The target was small ribosomal subunit protein bS16 from Gammaproteobacteria.

Target sequence: MVTIRLSRGGSKKNPFYQIVVADIRSKRDGRYIERLGFYNPTAKGGEIPLRIDRERADYWISQGAQPTDRAKQLLKQAASEAVAA

Starting antibody Fv, with heavy (HC) and light (LC) chains each numbered sequentially: VH: EVQLQESGPSLVKPSQTLSLTCSVTGDPSSYFTWSWIRKFPGNKLEYMGYINHKGKTYYHPSLKSRISITRDTSKNQYYLQLNSVTTEDTATYYCASNLGSVWGAGTTVTVSS VL: DIVLTQSPATLSVTPGDSVSLSCRASQSVRQLLHWYQQKSHESPRLLIKYADMLMSGIPSRFSGSGSGTDFTLSINSVETEDFGMYFCQQLYSLPLTFGGGTKLEIK

Computed backbone of the complex, before any changes:
């Protein structure tokens, strides 16, 4: 029904991901139910590498949302890390 | 629903330490990061710092020598200390969720002799 | 620090007018920009997260757009309860910063 997934932005050299809730039946061209956070794999200096609204993520999962494997990894990473803003 | 309430003195003398408490009710997630933000006269907002769910802190560089954010998880409270205040620290102080979806009501602190 | 410049500083309108508020960042913040409303004697209220995602409970007359450095908050047909201060905030880089605000007031 709904999924939690990464939505890629940025460029090939500077990728940037939003973490979104989307209806799996929708086109994949950017329609989102909710934006939960972001992942910046090339973050440097003061740039924030990972932020996820865990309360909203947990709510959607409790409602049956299916996180992708990559979204699951980032959810675990956010739970264990002390560096996210 | 999560609710936040700031408490502490409304008047602090220059050179003293400002101490504020943020009390959280309404079943907060164990993953919340909690922030302190202040609003100066003239409507300028400043992000002061945060404490995350693991107890790690971040402080604005301009405040780093004077600021401390701590918590008591058994009471669902987190605390702001700001040392050596001056009249320039007069502001309304808010606690908020780090993503800004929930804010306390705010507490106005005047620094004056 | 990333500086957010909001314009205009004050916007005087009649209820029913449609308006746009500008927020410009000193460097790209991607889409990591929030918009807040603050009425007199109230705490800030998050209207729009991540440039264009309307928060639950916020009227559909509010919308946001933009990416990179230029962002717009639009209000179609301003209502009397909309008057107050509007702030943008970037979440891209520490320290998190706010714009100086736009006051929306009745003409």
């Amino acid at each position: 029904m709904v999924t939690i997934r990464l939505s890629r932005g940025g460029s090939k050299k500077n990728p940037f991901y939003q973490i979104v809730v989307a209806d799996i039946r929708s086109k994949r061209d950017g329609r989102y139910i909710e934006r939960l956070g972001f992942y910046n794999p090339t973050a440097k200096g003061g740039e924030i590498p990972l932020r996820i609204d865990r309360e909203r993520a947990d709510y959607w999962i409790s409602q049956g949302a299916q996180p992708t494997d990559r979204a699951k990894q980032l959810l675990k990473q956010a739970a264990s890390e002390a560096v996210a803003a | 629903e999560v609710q936040l309430q700031e408490s502490g003195p409304s008047l602090v003398k220059p050179s003293q330490t400002l101490s504020l408490t943020c009390s959280v009710t309404g079943d907060p997630s164990s993953y919340f990061t909690w922030s302190w933000i202040r609003k100066f006269p003239g409507n300028k907002l400043e992000y002061m710092g945060y404490i995350n769910h693991k107890g790690k802190t971040y402080y604005h560089p301009s405040l780093k020598s004077r600021i401390s954010i701590t918590r008591d998880t058994s009471k669902n409270q987190y605390y702001l200390q700001l040392n050596s205040v001056t009249t320039e620290d007069t502001a309304t102080y808010y606690c908020a969720s780090n993503l800004g979806s929930v804010w306390g009501a705010g507490t106005t602190v005047t620094v004056s002799s | 620090d990333i500086v957010l410049t909001q314009s205009p500083a004050t916007l005087s309108v009649t209820p029913g007018d449609s308006v746009s508020l500008s927020c410009r960042a000193s460097q790209s913040v991607r889409q990591l920009l929030h918009w807040y409303q603050q009425k007199s004697h109230e705490s800030p209220r998050l209207l729009i997260k991540y440039a264009d995602m309307l928060m639950s409970g916020i009227p559909s007359r509010f919308s946001g757009s933009g990416s990179g450095t230029d962002f717009t908050l639009s209000i179609n047909s301003v209502e009397t309860e909309d008057f107050g201060m509007y702030f943008c905030q970037q979440l891209y880089s520490l320290p998190l910063t706010f714009g100086g605000g736009t006051k929306l007031e009745i003409k």

Every structure here was computed, and every verdict on binding came from assessing those modelled interfaces rather than from measurement.

The first variant combined HC F32H with LC L32E, Y50N and L94T, and predicted affinity was essentially unchanged. LC Glu32 gave up leucine's contact with target Phe16 but hydrogen-bonded to Gln18 and formed a salt bridge with Arg51. LC Thr94 added a hydrogen bond to the target's Gly46 backbone. Meanwhile, LC Asn50 lost touch with target Gly37, and HC His32 only grazed target Glu55. Gains and losses may have cancelled, and the starting design stayed in place.

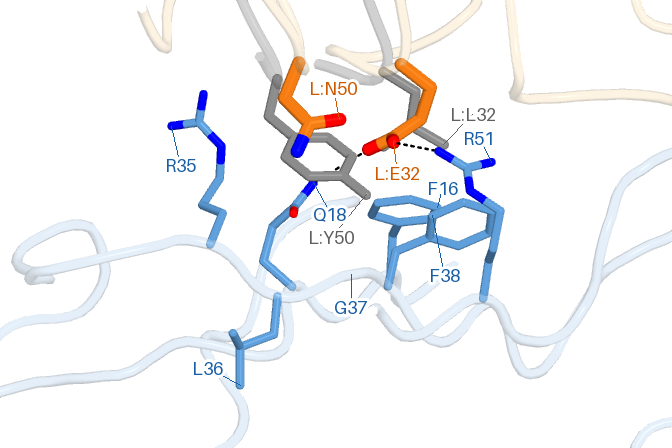
LC Y50N and L32E near target Phe16, Gln18, Arg35 and Arg51, with old side chains gray, new ones orange and target residues blue. The close-ups each come from a single predicted structure, whose polar contacts are dashed; the text follows the consensus of the predictions, so the two can differ.

Next came HC F32T and N98Q with LC D52L and L94F, which were predicted to weaken binding sharply. The antibody could not be placed reliably, so we can reason only from the old contacts. LC Asp52, in CDR-L2, had formed a salt bridge with target Arg35, which leucine cannot do. Phenylalanine also added bulk where LC Leu94 had met target Gly46 and Ile48. Either might have mattered, but neither was tested alone.

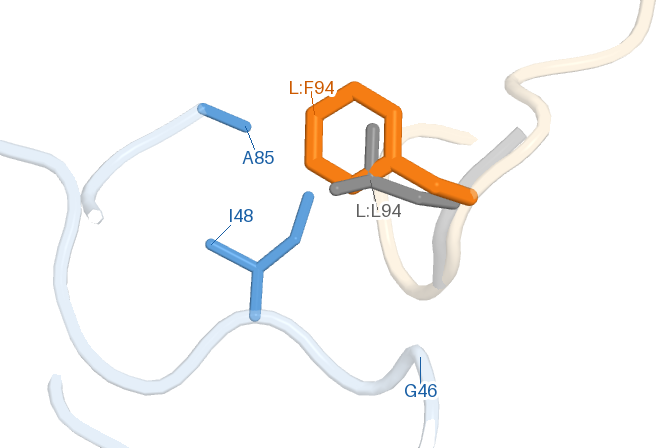
LC L94F, laid onto the earlier pose, beside target Gly46, Ile48 and Ala85.

With HC Y31K and F32R plus LC R30K and M53V, predicted affinity was far lower, and the binding arrangement was uncertain. In CDR-H1, HC Tyr31 had rested against target Arg54 and Ala79, and HC Phe32 against Glu55. Replacing both rings with positive charges near an arginine may have been costly. The shorter LC Val53 might also have missed target Ile33, Glu34 and Arg35, which methionine had reached.

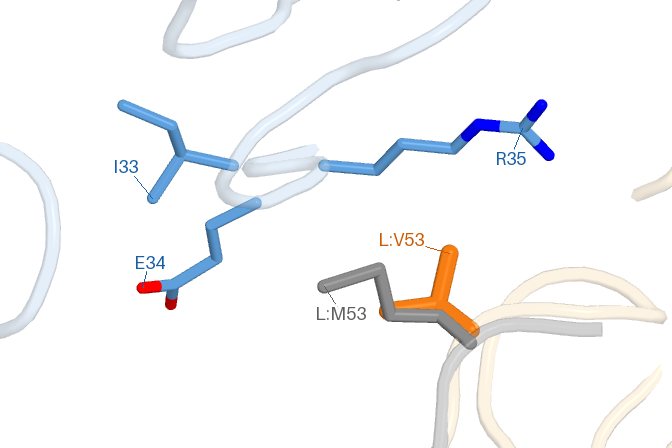
LC M53V beside target Ile33, Glu34 and Arg35.

Then a single substitution in CDR-L1, LC Q31E, was predicted to impair binding severely. The glutamine had hydrogen-bonded to target Gln18 and Arg35, and without it no dependable complex emerged. You might expect glutamate to suit a nearby arginine. But a glutamine side chain both donates and accepts hydrogen bonds, whereas charged glutamate only accepts, and LC Asp52 already paired with that arginine. The site probably favored a neutral amide.

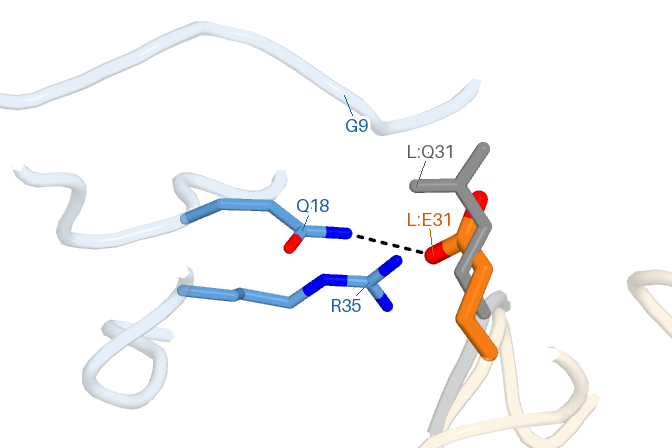
LC Q31E with target Gly9, Gln18 and Arg35.

Predicted affinity fell steeply when HC Y31D and N98E were combined with LC L32Y and Y92E, and the model settled on no trustworthy position. LC Tyr92, in CDR-L3, had lain against target Glu47, so a glutamate there risked repulsion. A tyrosine replacing LC Leu32 might have crowded target Phe16 and Phe38, and the HC Tyr31 ring was gone too. These possibilities could not be separated.

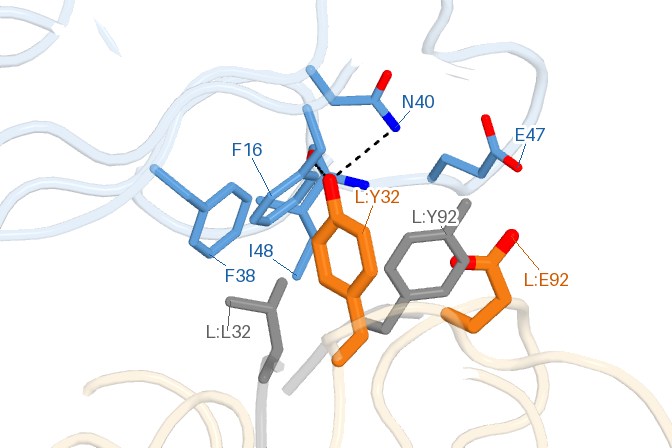
LC L32Y and Y92E near target Phe16, Phe38, Glu47 and Ile48.

LC L32Q by itself left predicted affinity about level. Glutamine kept the contact with target Phe38 and lost Phe16, which LC Tyr92 picked up. The backbone of LC Leu91 gained a hydrogen bond to target Arg51, while LC Gln31 let go of target Arg35 and LC Tyr50 of target Gly37. The position evidently tolerated a polar side chain, perhaps because its neighbors adjusted.

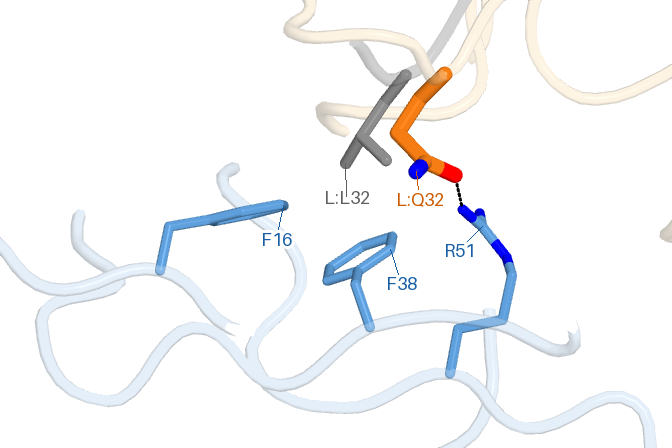
LC L32Q with target Phe16, Phe38 and Arg51.

For HC Y31T alone, predicted affinity was much lower. Where tyrosine had reached target Arg54 and Ala79, the short, branched threonine made no lasting contact. The antibody shifted, losing the hydrogen bond from HC Asn52 to the target's Ala82 backbone and the contact between HC Leu99 and target Asp53. In this design, the larger side chain seemed to help seat the heavy chain.

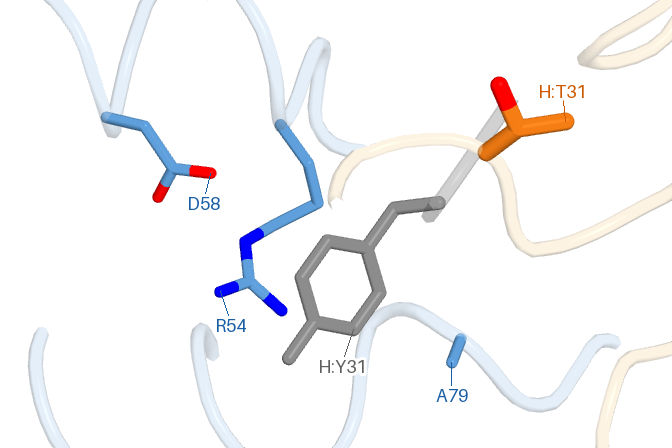
HC Y31T near target Arg54, Asp58 and Ala79.

The following variant carried HC F32M and Y50M with LC D52S and Y92G, and was predicted to weaken binding greatly. No reliable geometry was obtained. Serine removed the charge that had paired LC Asp52 with target Arg35. Glycine removed the LC Tyr92 ring from target Glu47, and may have loosened a backbone that had hydrogen-bonded to target Ile48. Again, no single substitution could be blamed.

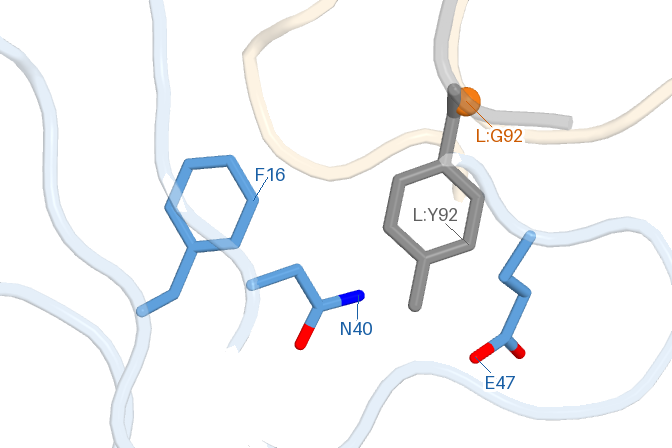
LC Y92G, laid onto the earlier pose, near target Phe16, Asn40 and Glu47.

With LC L91D, in CDR-L3, predicted affinity rose. Leucine had only brushed target Phe38 and Ile48, whereas aspartate lay against target Arg51 and formed a salt bridge with it. An underused hydrophobic side chain had become a partner for a positive charge. That apparently outweighed losses elsewhere, including the salt bridge between LC Lys49 and target Glu34. This became the best design so far, and LC Asp91 was carried forward.

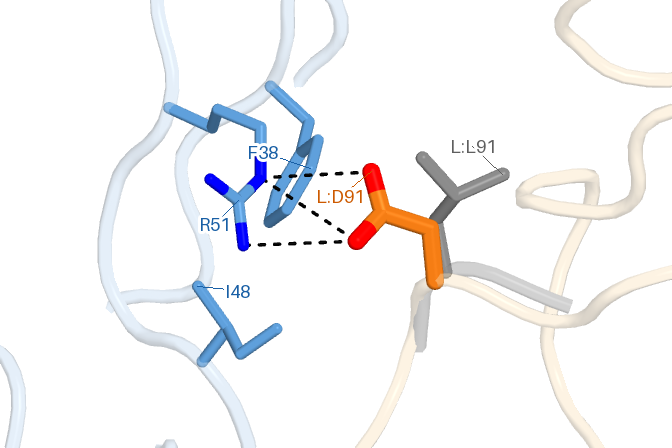
LC L91D with target Phe38, Ile48 and Arg51.

On that background, HC Y31M, K56S and Y58F with LC L32I made little difference to predicted affinity and were not kept. LC Ile32 preserved the contacts with target Phe16 and Phe38, and HC Phe58 settled against target Ala85. Neither HC Met31 nor HC Ser56 engaged the target consistently, but HC His53 gained a hydrogen bond to target Arg54. So HC Tyr31 was replaceable in this setting, possibly because other contacts compensated.

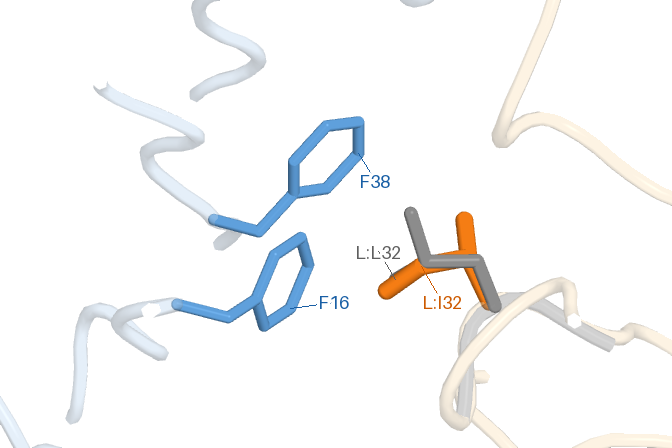
LC L32I beside target Phe16 and Phe38.

HC H53D, in CDR-H2, was predicted neither to strengthen nor to weaken binding appreciably. Histidine's contact with target Ala79 gave way to a salt bridge with Arg54. At the same time, HC Tyr31 lost that arginine, and HC Phe32 moved to it from target Glu55. The new charge pair may simply have offset what it displaced, and the best design so far stood.

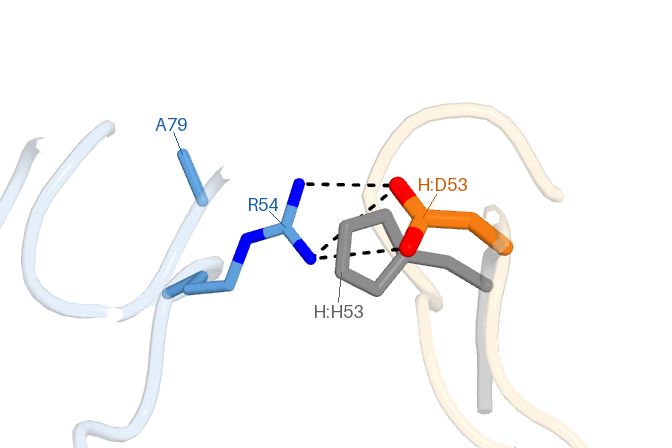
HC H53D with target Arg54 and Ala79.

Predicted affinity also held steady with HC F32Y. The ring still lay against target Glu55, and its new hydroxyl added a hydrogen bond to that residue. Such a bond can bring little net gain when both partners must give up water to form it. The substitution was not adopted on its own.

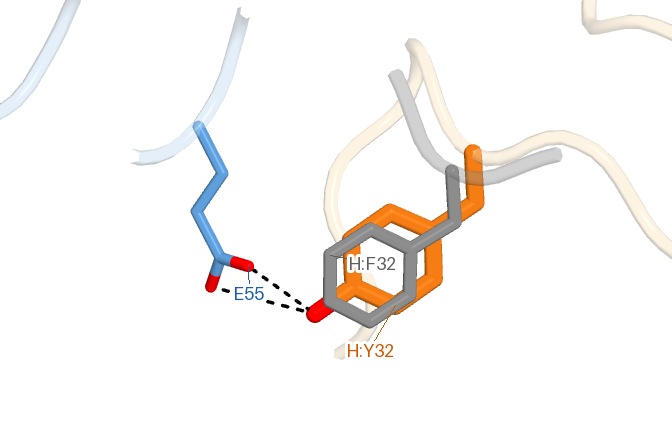
HC F32Y beside target Glu55.

HC Y58W together with LC R30L, Y92A and L96W was predicted to impair binding heavily, leaving the antibody's placement unresolved. LC Arg30 had contacted target Phe16, and LC Tyr92 had covered target Glu47; both were replaced by shorter side chains. The bulky tryptophans went where the old residues had only skimmed target Ala84 and Ile48. Lost contact and crowding were both plausible causes.

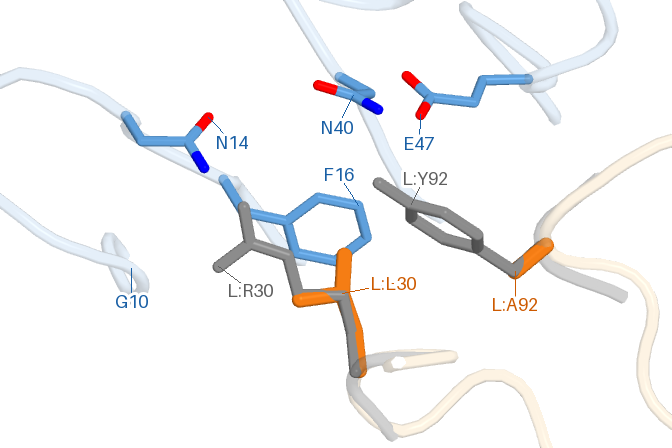
LC Y92A and R30L, laid onto the earlier pose, near target Phe16, Asn40 and Glu47.

Now take HC F32Y, H53D and L99S with LC L32V: this set was predicted to improve binding. HC Tyr32 moved from target Glu55 to lie against Arg54 and Asp58, hydrogen-bonding to the latter. HC Asp53 formed its salt bridge with target Arg54. In CDR-H3, HC Ser99 traded leucine's contact with target Arg51 for a hydrogen bond to Glu55. LC Val32 kept both target phenylalanines, and framework residue LC Lys49 gained a salt bridge with target Asp53.

Remember that HC F32Y and H53D had each been neutral alone. The gain might have come from their pairing, from the other substitutions, or from the whole set fitting the target's charged helix. All four were carried forward in the new best design so far.

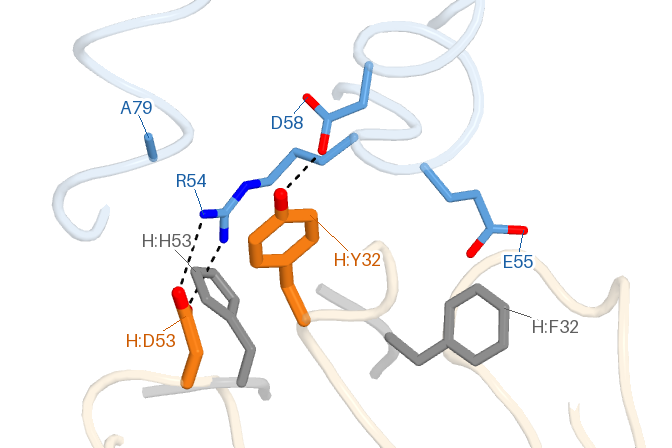
HC F32Y and H53D with target Arg54, Glu55, Asp58 and Ala79.

Adding HC S30N and LC V32I, Y92I and S93Y left predicted affinity much the same, so these were set aside. LC Ile92 lost tyrosine's contacts with target Asn40 and Glu47, but kept Phe16 and the backbone hydrogen bond to Ile48, and reached Phe38. LC Tyr93 took over target Glu47, while LC Ile32 matched valine's contacts and HC Asn30 leaned on target Glu55. A substantial hydrophobic side chain thus seemed able to stand in for LC Tyr92, at least in this combination.

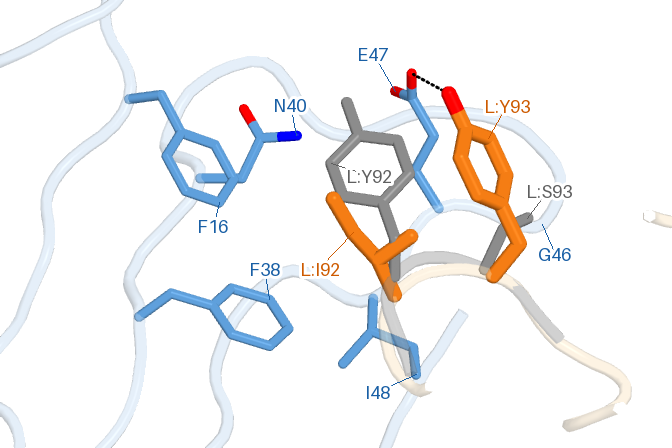
LC Y92I and S93Y near target Phe16, Phe38, Asn40, Glu47 and Ile48.

LC S93I alone produced no clear change in predicted affinity and was not retained. Serine had hydrogen-bonded to the backbone of target Gly46 and Glu47, and isoleucine simply nestled against the same residues. Nonpolar contact apparently served about as well along this loop.

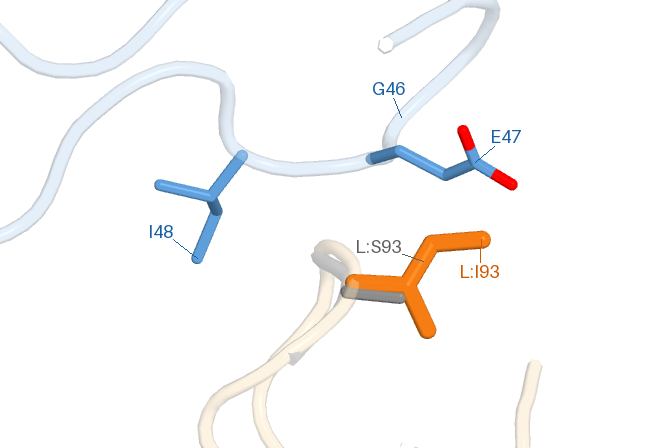
LC S93I beside target Gly46, Glu47 and Ile48.

With HC Y50N, predicted affinity again stayed roughly where it was. Tyrosine had touched Val83 in the target's C-terminal tail, whereas asparagine only grazed Ala82. Elsewhere, LC Asp91 drew closer against target Arg51 and LC Lys49 lost its salt bridge with target Asp53. The tail contact seemed to contribute little, and the best design so far was unchanged.

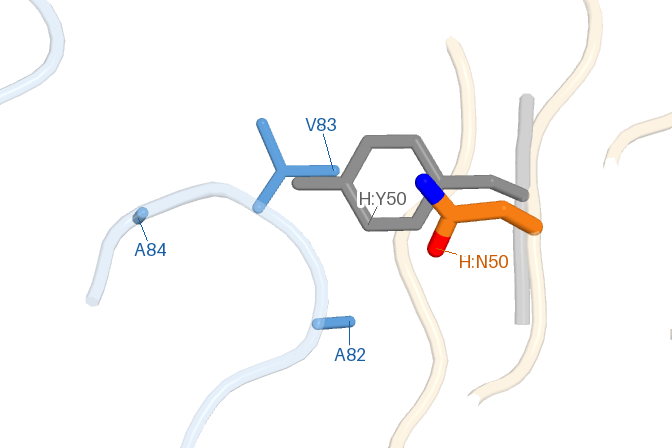
HC Y50N near target Ala82, Val83 and Ala84.

In CDR-L2, LC Y50L was predicted to weaken binding. Leucine kept the backbone hydrogen bond and contact with target Arg35 but no longer reached Gly37, and LC Ser93 lost its hydrogen bond to the target's Glu47 backbone. A flat ring may suit the surface over a glycine better. Yet earlier variants, including the one with LC Asn50, had lost that contact without a net penalty, so the contacts did not fully explain the result. Tyrosine stayed.

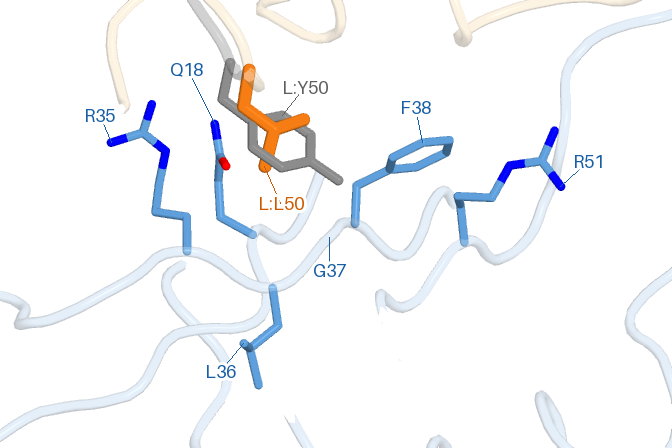
LC Y50L near target Arg35, Leu36, Gly37 and Phe38.

The best design overall therefore carried HC F32Y, H53D and L99S with LC L32V and L91D. Its predicted affinity was far higher than that of the starting design, and its interface was modelled with confidence.

Final sequence: VH: EVQLQESGPSLVKPSQTLSLTCSVTGDPSSYYTWSWIRKFPGNKLEYMGYINDKGKTYYHPSLKSRISITRDTSKNQYYLQLNSVTTEDTATYYCASNSGSVWGAGTTVTVSS VL: DIVLTQSPATLSVTPGDSVSLSCRASQSVRQVLHWYQQKSHESPRLLIKYADMLMSGIPSRFSGSGSGTDFTLSINSVETEDFGMYFCQQDYSLPLTFGGGTKLEIK

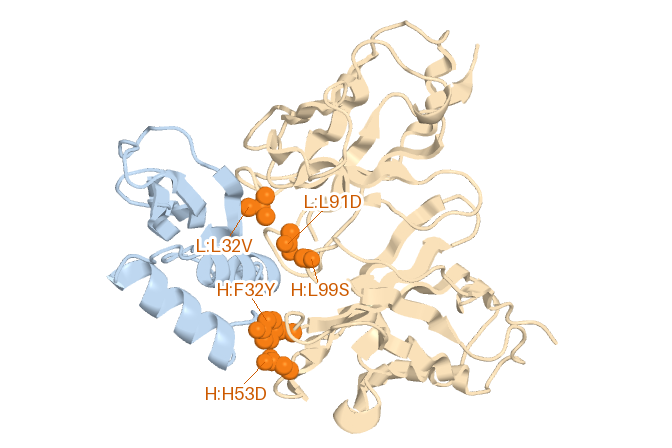
The whole final complex, with the target pale blue, the antibody pale orange and side chains that differ from the start as orange spheres.

So what did this target want? On its strands, the predictions favored an acidic side chain at LC 91 for target Arg51, a neutral amide at LC 31 for target Gln18 and Arg35, and tyrosine at LC 50 over target Arg35 and Gly37. LC Asp52 also paired with target Arg35, although it was only ever replaced alongside other substitutions. Medium-sized side chains suited LC 32, facing target Phe16 and Phe38. Along the target's Gly46 to Ile48 loop, the favored designs kept backbone hydrogen bonds from LC 92 and 94, with a sizeable side chain at LC 92 and more freedom at LC 93.

At the target's Arg54, Glu55 and Asp58, the predictions favored HC Tyr32, Asp53 and Ser99, as a set that included LC Val32, with HC Tyr31 retained. They argued against glutamate at LC 31, threonine at HC 31 and leucine at LC 50, and more tentatively against removing the charge at LC 52 or putting a tiny or acidic residue at LC 92. An extra hydrogen bond or salt bridge did not reliably raise predicted affinity; the clearest single gain came where a side chain that had been doing little became the partner of a target charge.